The target is an HMA domain-containing protein from Pentapetalae.

Target sequence: MANVVELKVGLHCDECIKKILRAIKKIEDIETYDIDKQLSKVTVTGNVTTEEVIKVIHKVGKQASNWGQQEPSADNCYSYSV

Starting antibody Fv, numbered sequentially along each chain: VH: QVQLTESGPGLVAPSQSLSITCTVSGFSLAISLMHWVRQPPGKGLEWLVVIDFDGDTSYNSALKSRLSISKDNSKSQVFLKMNSLQTDDTAMYYCARGHPMDYWGQGTTLTVSS VL: DIELTQSPATLSVTPGDSVSLSCRASQSVGKLMHWYQQKSHESPRLLIKYASMRESGIPSRFSGSGSGTDFTLSINSVETEDFGMYFCQQSKGFPYTFGGGTKLEIK

All structures and binding effects here are computed predictions, not measurements.

## Heavy 97

The variant with lysine in place of heavy Arg97 is predicted to bind about as well as the starting design, which stays the template. Neither side chain makes steady target contact from this CDR-H3 position. Heavy His99 loses a backbone hydrogen bond to target Asp34, at little apparent cost.

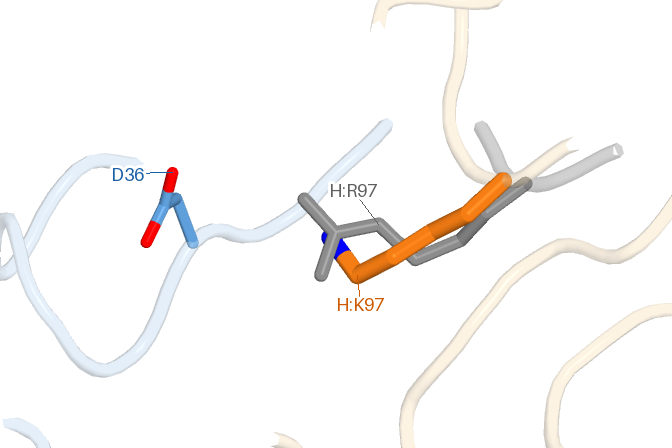
Lysine in place of heavy Arg97 near target Asp36, with the old side chain gray, the new one orange and target residues blue. Throughout, dashed lines are the polar contacts of just the one model drawn; the text counts only contacts that most of the models share.

## Heavy 56

Glutamate in place of heavy Asp56 yields a looser predicted binder and is dropped. The CDR-H2 salt bridge to target Lys25 survives, but heavy Phe53 stops packing against that lysine. The charge still fits, so the extra length may be the problem.

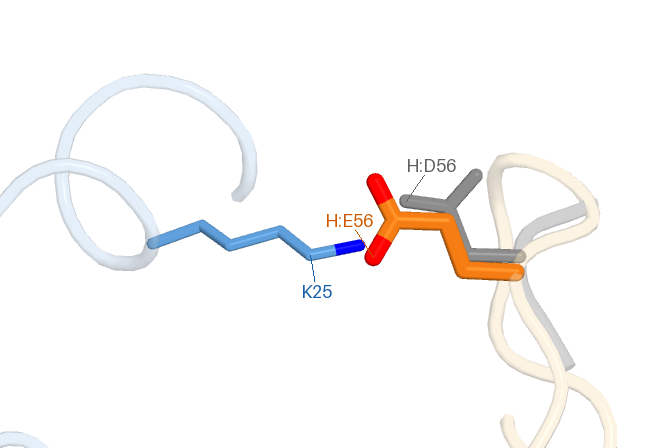
Glutamate in place of heavy Asp56, with target Lys25.

## Light 91

With alanine in place of light Ser91, the modeled complex strengthens, and this becomes the template. Both CDR-L3 residues only graze target Thr32, and heavy Phe53 loses its Lys25 contact here too. The contacts don't explain the gain.

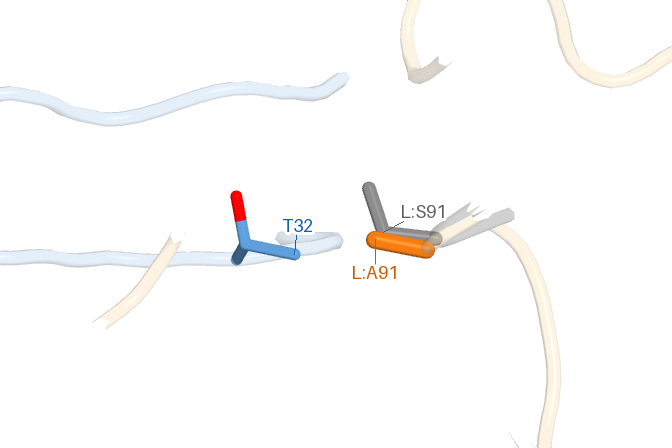
Alanine in place of light Ser91, with target Thr32.

## Heavy 56 and light 32

In this model, tryptophan in place of heavy Asp56 plus histidine in place of light Leu32 leaves binding far worse. Tryptophan gives up the salt bridge to target Lys25, while histidine only brushes target Glu31 and Thr45, where the CDR-L1 leucine packs. Either loss could be responsible.

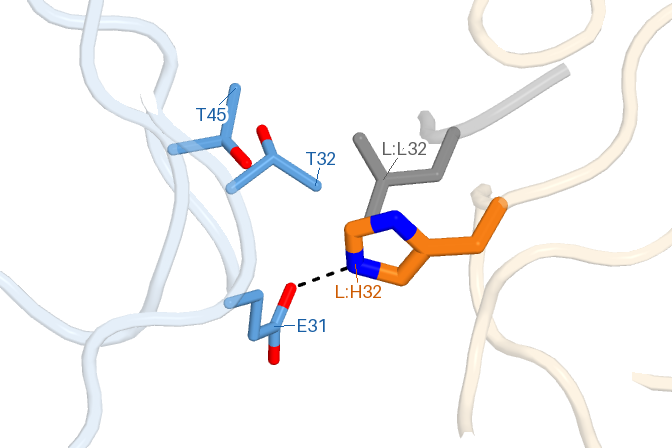
Histidine in place of light Leu32, with target Glu31, Thr32 and Thr45.

## Heavy 52

The variant with glutamate in place of heavy Asp52 is predicted to bind better and becomes the template. It keeps the salt bridge to target Lys25 and hydrogen bond to target Tyr33, and adds packing against that tyrosine, probably through its extra methylene. Heavy Leu33 also gains Tyr33 contact. Heavy Asp54 switches its salt bridge from target Arg22 to Lys25, and heavy Phe53 leaves target Lys18.

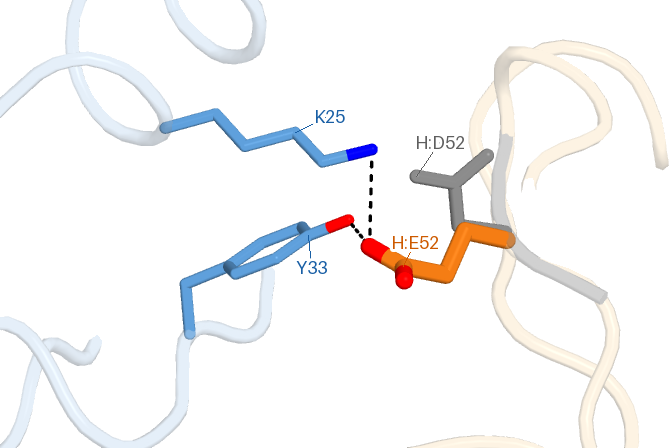
Glutamate in place of heavy Asp52, with target Lys25 and Tyr33.

## Heavy 31 and 53

Valine in place of heavy Ile31, with serine in place of heavy Phe53, yields a far looser predicted binder that cannot be placed reliably. In the template, Ile31 lies against target Asp14, Ile17 and Lys37, and Phe53 against Leu21, Arg22 and Tyr33. Shrinking both plausibly removes too much hydrophobic cover from this largely helical patch.

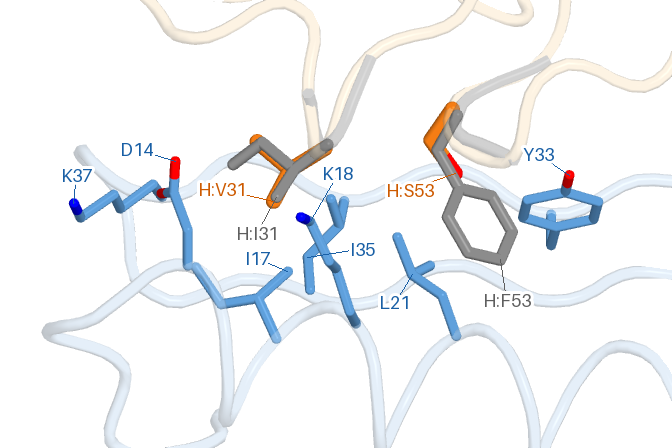
Valine and serine in place of heavy Ile31 and Phe53, overlaid on the template's pose near target Ile17, Leu21 and Tyr33.

## Light 32

With arginine in place of light Leu32, the modeled complex weakens sharply. Arginine gains a salt bridge to target Glu31 but abandons Thr45. Heavy Leu33 and light Lys92 lose packing on target Tyr33 and Glu31, respectively, and heavy His99 loses its hydrogen bond. The new charge pair apparently cannot repay that disruption.

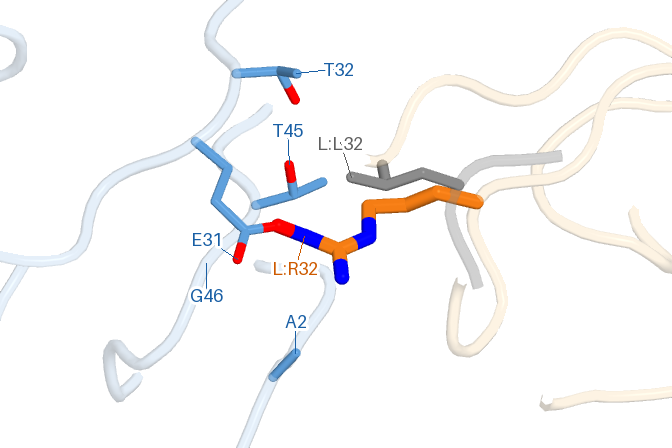
Arginine in place of light Leu32, with target Glu31 and Thr45.

## Heavy 31

Leucine in place of heavy Ile31 appears to leave modeled binding worse. This CDR-H1 residue keeps target Asp14 and Ile17 but trades Lys37 for Lys18, and heavy Ser28 loses its hydrogen bond to Asp14. Since the side chains are isomers, branching probably matters.

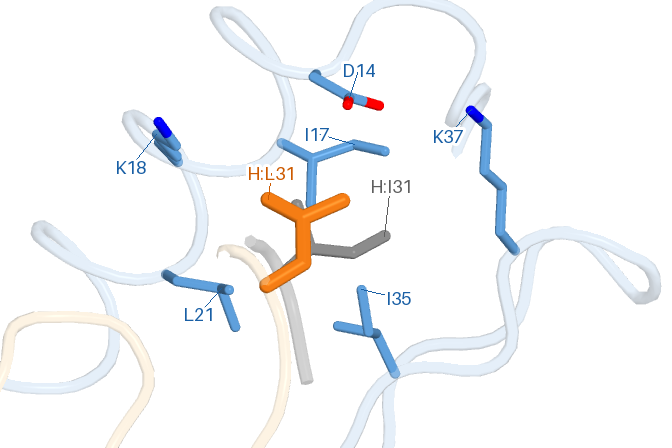
Leucine in place of heavy Ile31, with target Asp14, Ile17, Lys18 and Lys37.

## Heavy 53

The variant with glutamate in place of heavy Phe53 is predicted to bind far worse. Glutamate still touches target Leu21 and Tyr33, adding a hydrogen bond to Tyr33 and a salt bridge to Lys25. However, Arg22 packing goes, as does heavy Asp56's salt bridge. Another acid likely just competes for Lys25 while covering the helix less well than a ring.

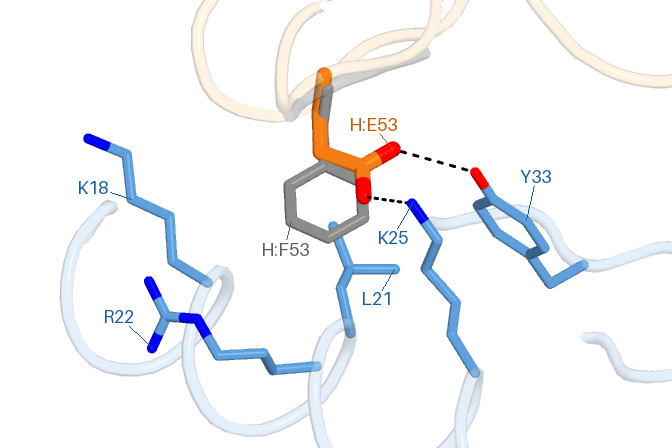
Glutamate in place of heavy Phe53, with target Leu21, Arg22, Lys25 and Tyr33.

## Heavy 28

Asparagine in place of heavy Ser28 yields a predicted binder equivalent to the template, so serine stays. Both hydrogen-bond to target Asp14. Asparagine also packs against it, and heavy Ile31 reaches target Lys18, without evident benefit.

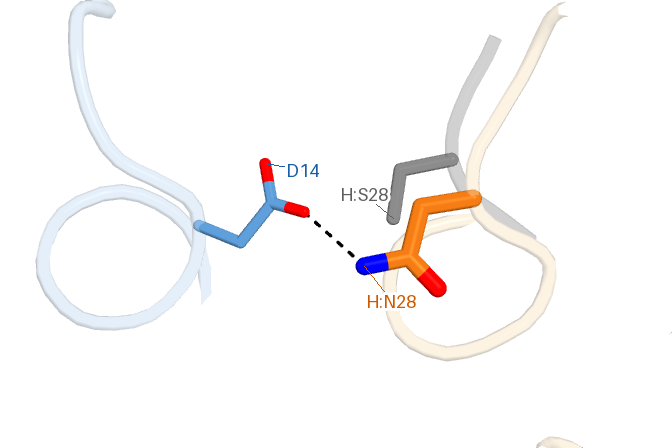
Asparagine in place of heavy Ser28, with target Asp14.

## Light 50

With asparagine in place of light Tyr50, the modeled complex weakens. The CDR-L2 tyrosine spans Val4, Thr43 and Thr45 on the target's strands, whereas asparagine reaches only Val4. This surface seems to need a broad side chain.

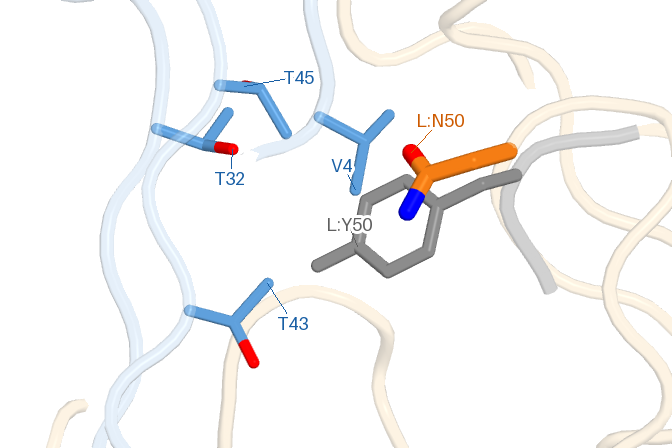
Asparagine in place of light Tyr50, with target Val4, Thr43 and Thr45.

## Heavy 32 and 99

In this model, tyrosine in place of heavy Ser32 plus asparagine in place of heavy His99 improves binding, and both enter the template. Where serine has no steady contact, tyrosine packs against target Ile35 and hydrogen-bonds to the Lys37 backbone. Asparagine keeps the backbone hydrogen bond to target Asp34 but loses Thr32 packing. Heavy Ile31 gains target Ile35, and heavy Phe53 regains Lys18 and Lys25. The tyrosine's contacts are suggestive, but neither mutation is tested alone.

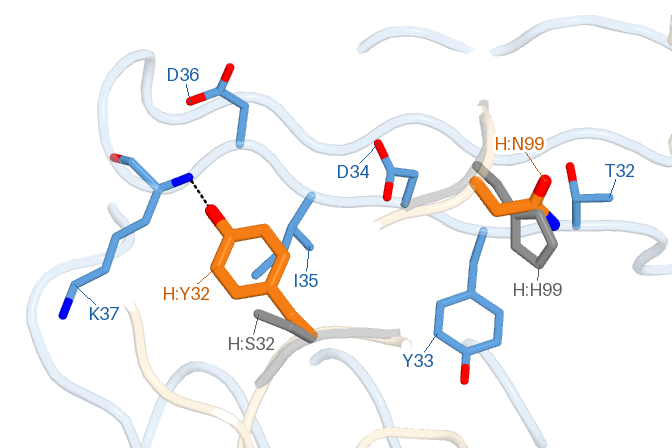
Tyrosine and asparagine in place of heavy Ser32 and His99, with target Asp34, Ile35 and Lys37.

## Heavy 98 and light 32

The variant with serine in place of heavy Gly98 and tryptophan in place of light Leu32 is predicted to bind far worse. Serine hydrogen-bonds to target Asp34, which glycine only grazes. Tryptophan leaves target Thr32, reaches Ala2 and Val4, and hydrogen-bonds to Glu31. Meanwhile, heavy Glu52 and Phe53 lose packing on target Tyr33 and Lys25, respectively. Added bulk at either position may shift the fit.

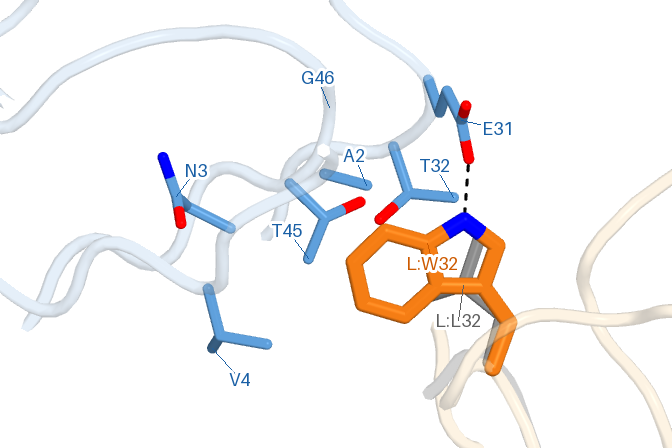
Tryptophan in place of light Leu32, with target Ala2, Val4, Glu31 and Thr45.

## Light 50

Aspartate in place of light Tyr50 yields a far looser predicted binder. The ring's packing disappears, and the carboxylate lands near target Glu6. Light Leu32 also slides from target Glu31 and Thr32 toward Val4. Repulsion on top of lost packing could explain a larger penalty than asparagine's.

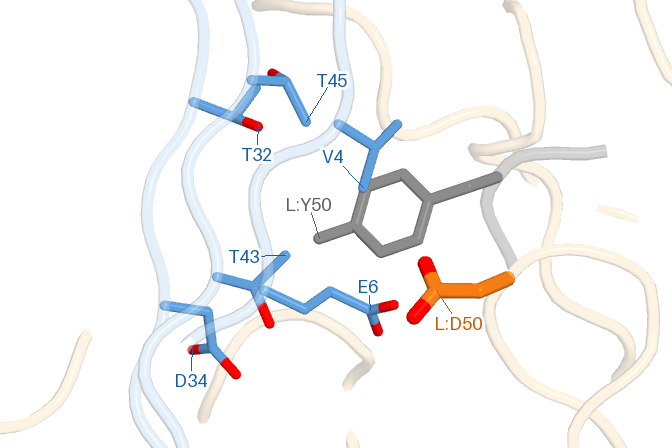
Aspartate in place of light Tyr50, with target Val4, Glu6, Thr43 and Thr45.

## Heavy 30 and 54

With asparagine in place of heavy Ala30 and glutamine in place of heavy Asp54, the modeled complex weakens sharply. Position 30 stays marginal to target Asp14 and Lys18. Glutamine rests against target Lys25 without aspartate's salt bridge, and heavy Phe53 loses that lysine. The missing charge is a plausible cause, though it isn't isolated.

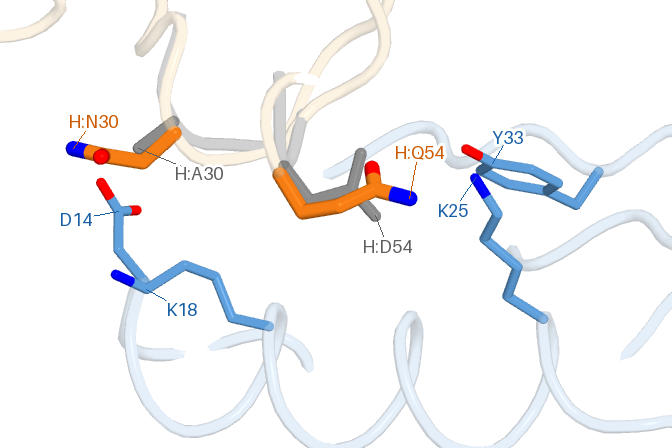
Asparagine and glutamine in place of heavy Ala30 and Asp54, with target Asp14, Lys18 and Lys25.

## Heavy 33 and light 32

Alanine in place of heavy Leu33 plus phenylalanine in place of light Leu32 appears to leave modeled binding far worse. Alanine loses target Tyr33, while phenylalanine keeps Thr45 but trades Glu31 and Thr32 for Val4. Heavy Tyr32's hydrogen bond to target Lys37 also goes, suggesting a wider disturbance.

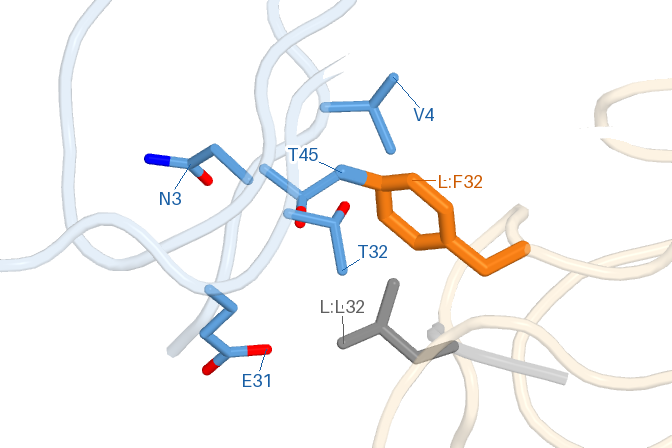
Phenylalanine in place of light Leu32, with target Val4, Glu31, Thr32 and Thr45.

## Heavy 33

The variant with only alanine in place of heavy Leu33 is predicted to bind worse. Both this position and heavy Glu52 stop packing against target Tyr33, and heavy Phe53 loses target Lys18 and Lys25. Leucine therefore seems to support its neighbors. The drop is smaller than the preceding pair's, implying that phenylalanine at light 32 adds its own cost.

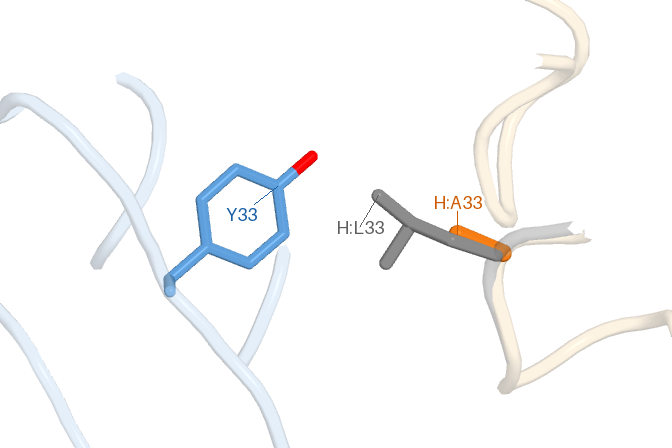
Alanine in place of heavy Leu33, with target Tyr33.

## What this target wants

The best design carries light Ala91 and heavy Tyr32, Glu52 and Asn99. It is predicted to bind far better than the start, through a confidently modeled interface.

Final sequence: VH: QVQLTESGPGLVAPSQSLSITCTVSGFSLAIYLMHWVRQPPGKGLEWLVVIEFDGDTSYNSALKSRLSISKDNSKSQVFLKMNSLQTDDTAMYYCARGNPMDYWGQGTTLTVSS VL: DIELTQSPATLSVTPGDSVSLSCRASQSVGKLMHWYQQKSHESPRLLIKYASMRESGIPSRFSGSGSGTDFTLSINSVETEDFGMYFCQQAKGFPYTFGGGTKLEIK

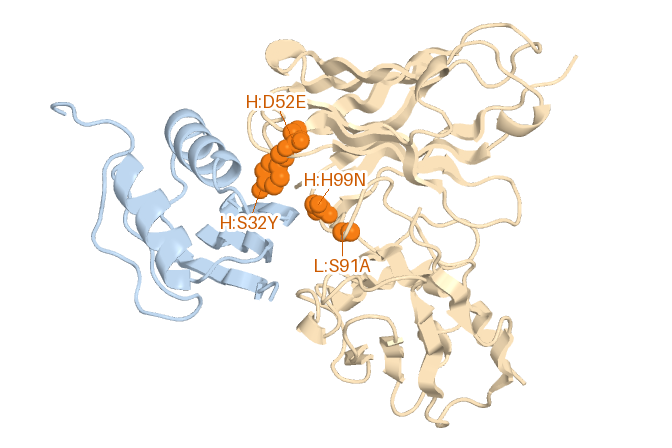
The final complex, with the target pale blue, the binder pale orange and side chains differing from the start as orange spheres.

The predictions favor acids around target Lys25, with glutamate at heavy 52 and aspartate at heavy 54 and 56. Beside them, heavy Phe53 supplies a hydrophobic ring over target Leu21 and Tyr33, and heavy Leu33 packs against that same tyrosine. Branched heavy Ile31 covers target Ile17 and Ile35, alongside heavy Tyr32, which is favored together with Asn99. Either serine or asparagine at heavy 28 serves target Asp14.

On the target's strands, the predictions favor aromatic light Tyr50 over Val4, Thr43 and Thr45, and moderately sized, aliphatic light Leu32 against Glu31, Thr32 and Thr45. Light Ala91 is preferred for reasons the contacts don't reveal.

They disfavor shrinking these packing residues, putting arginine or large rings at light 32, placing an acid near target Glu6, and trading hydrophobic fit for a new salt bridge.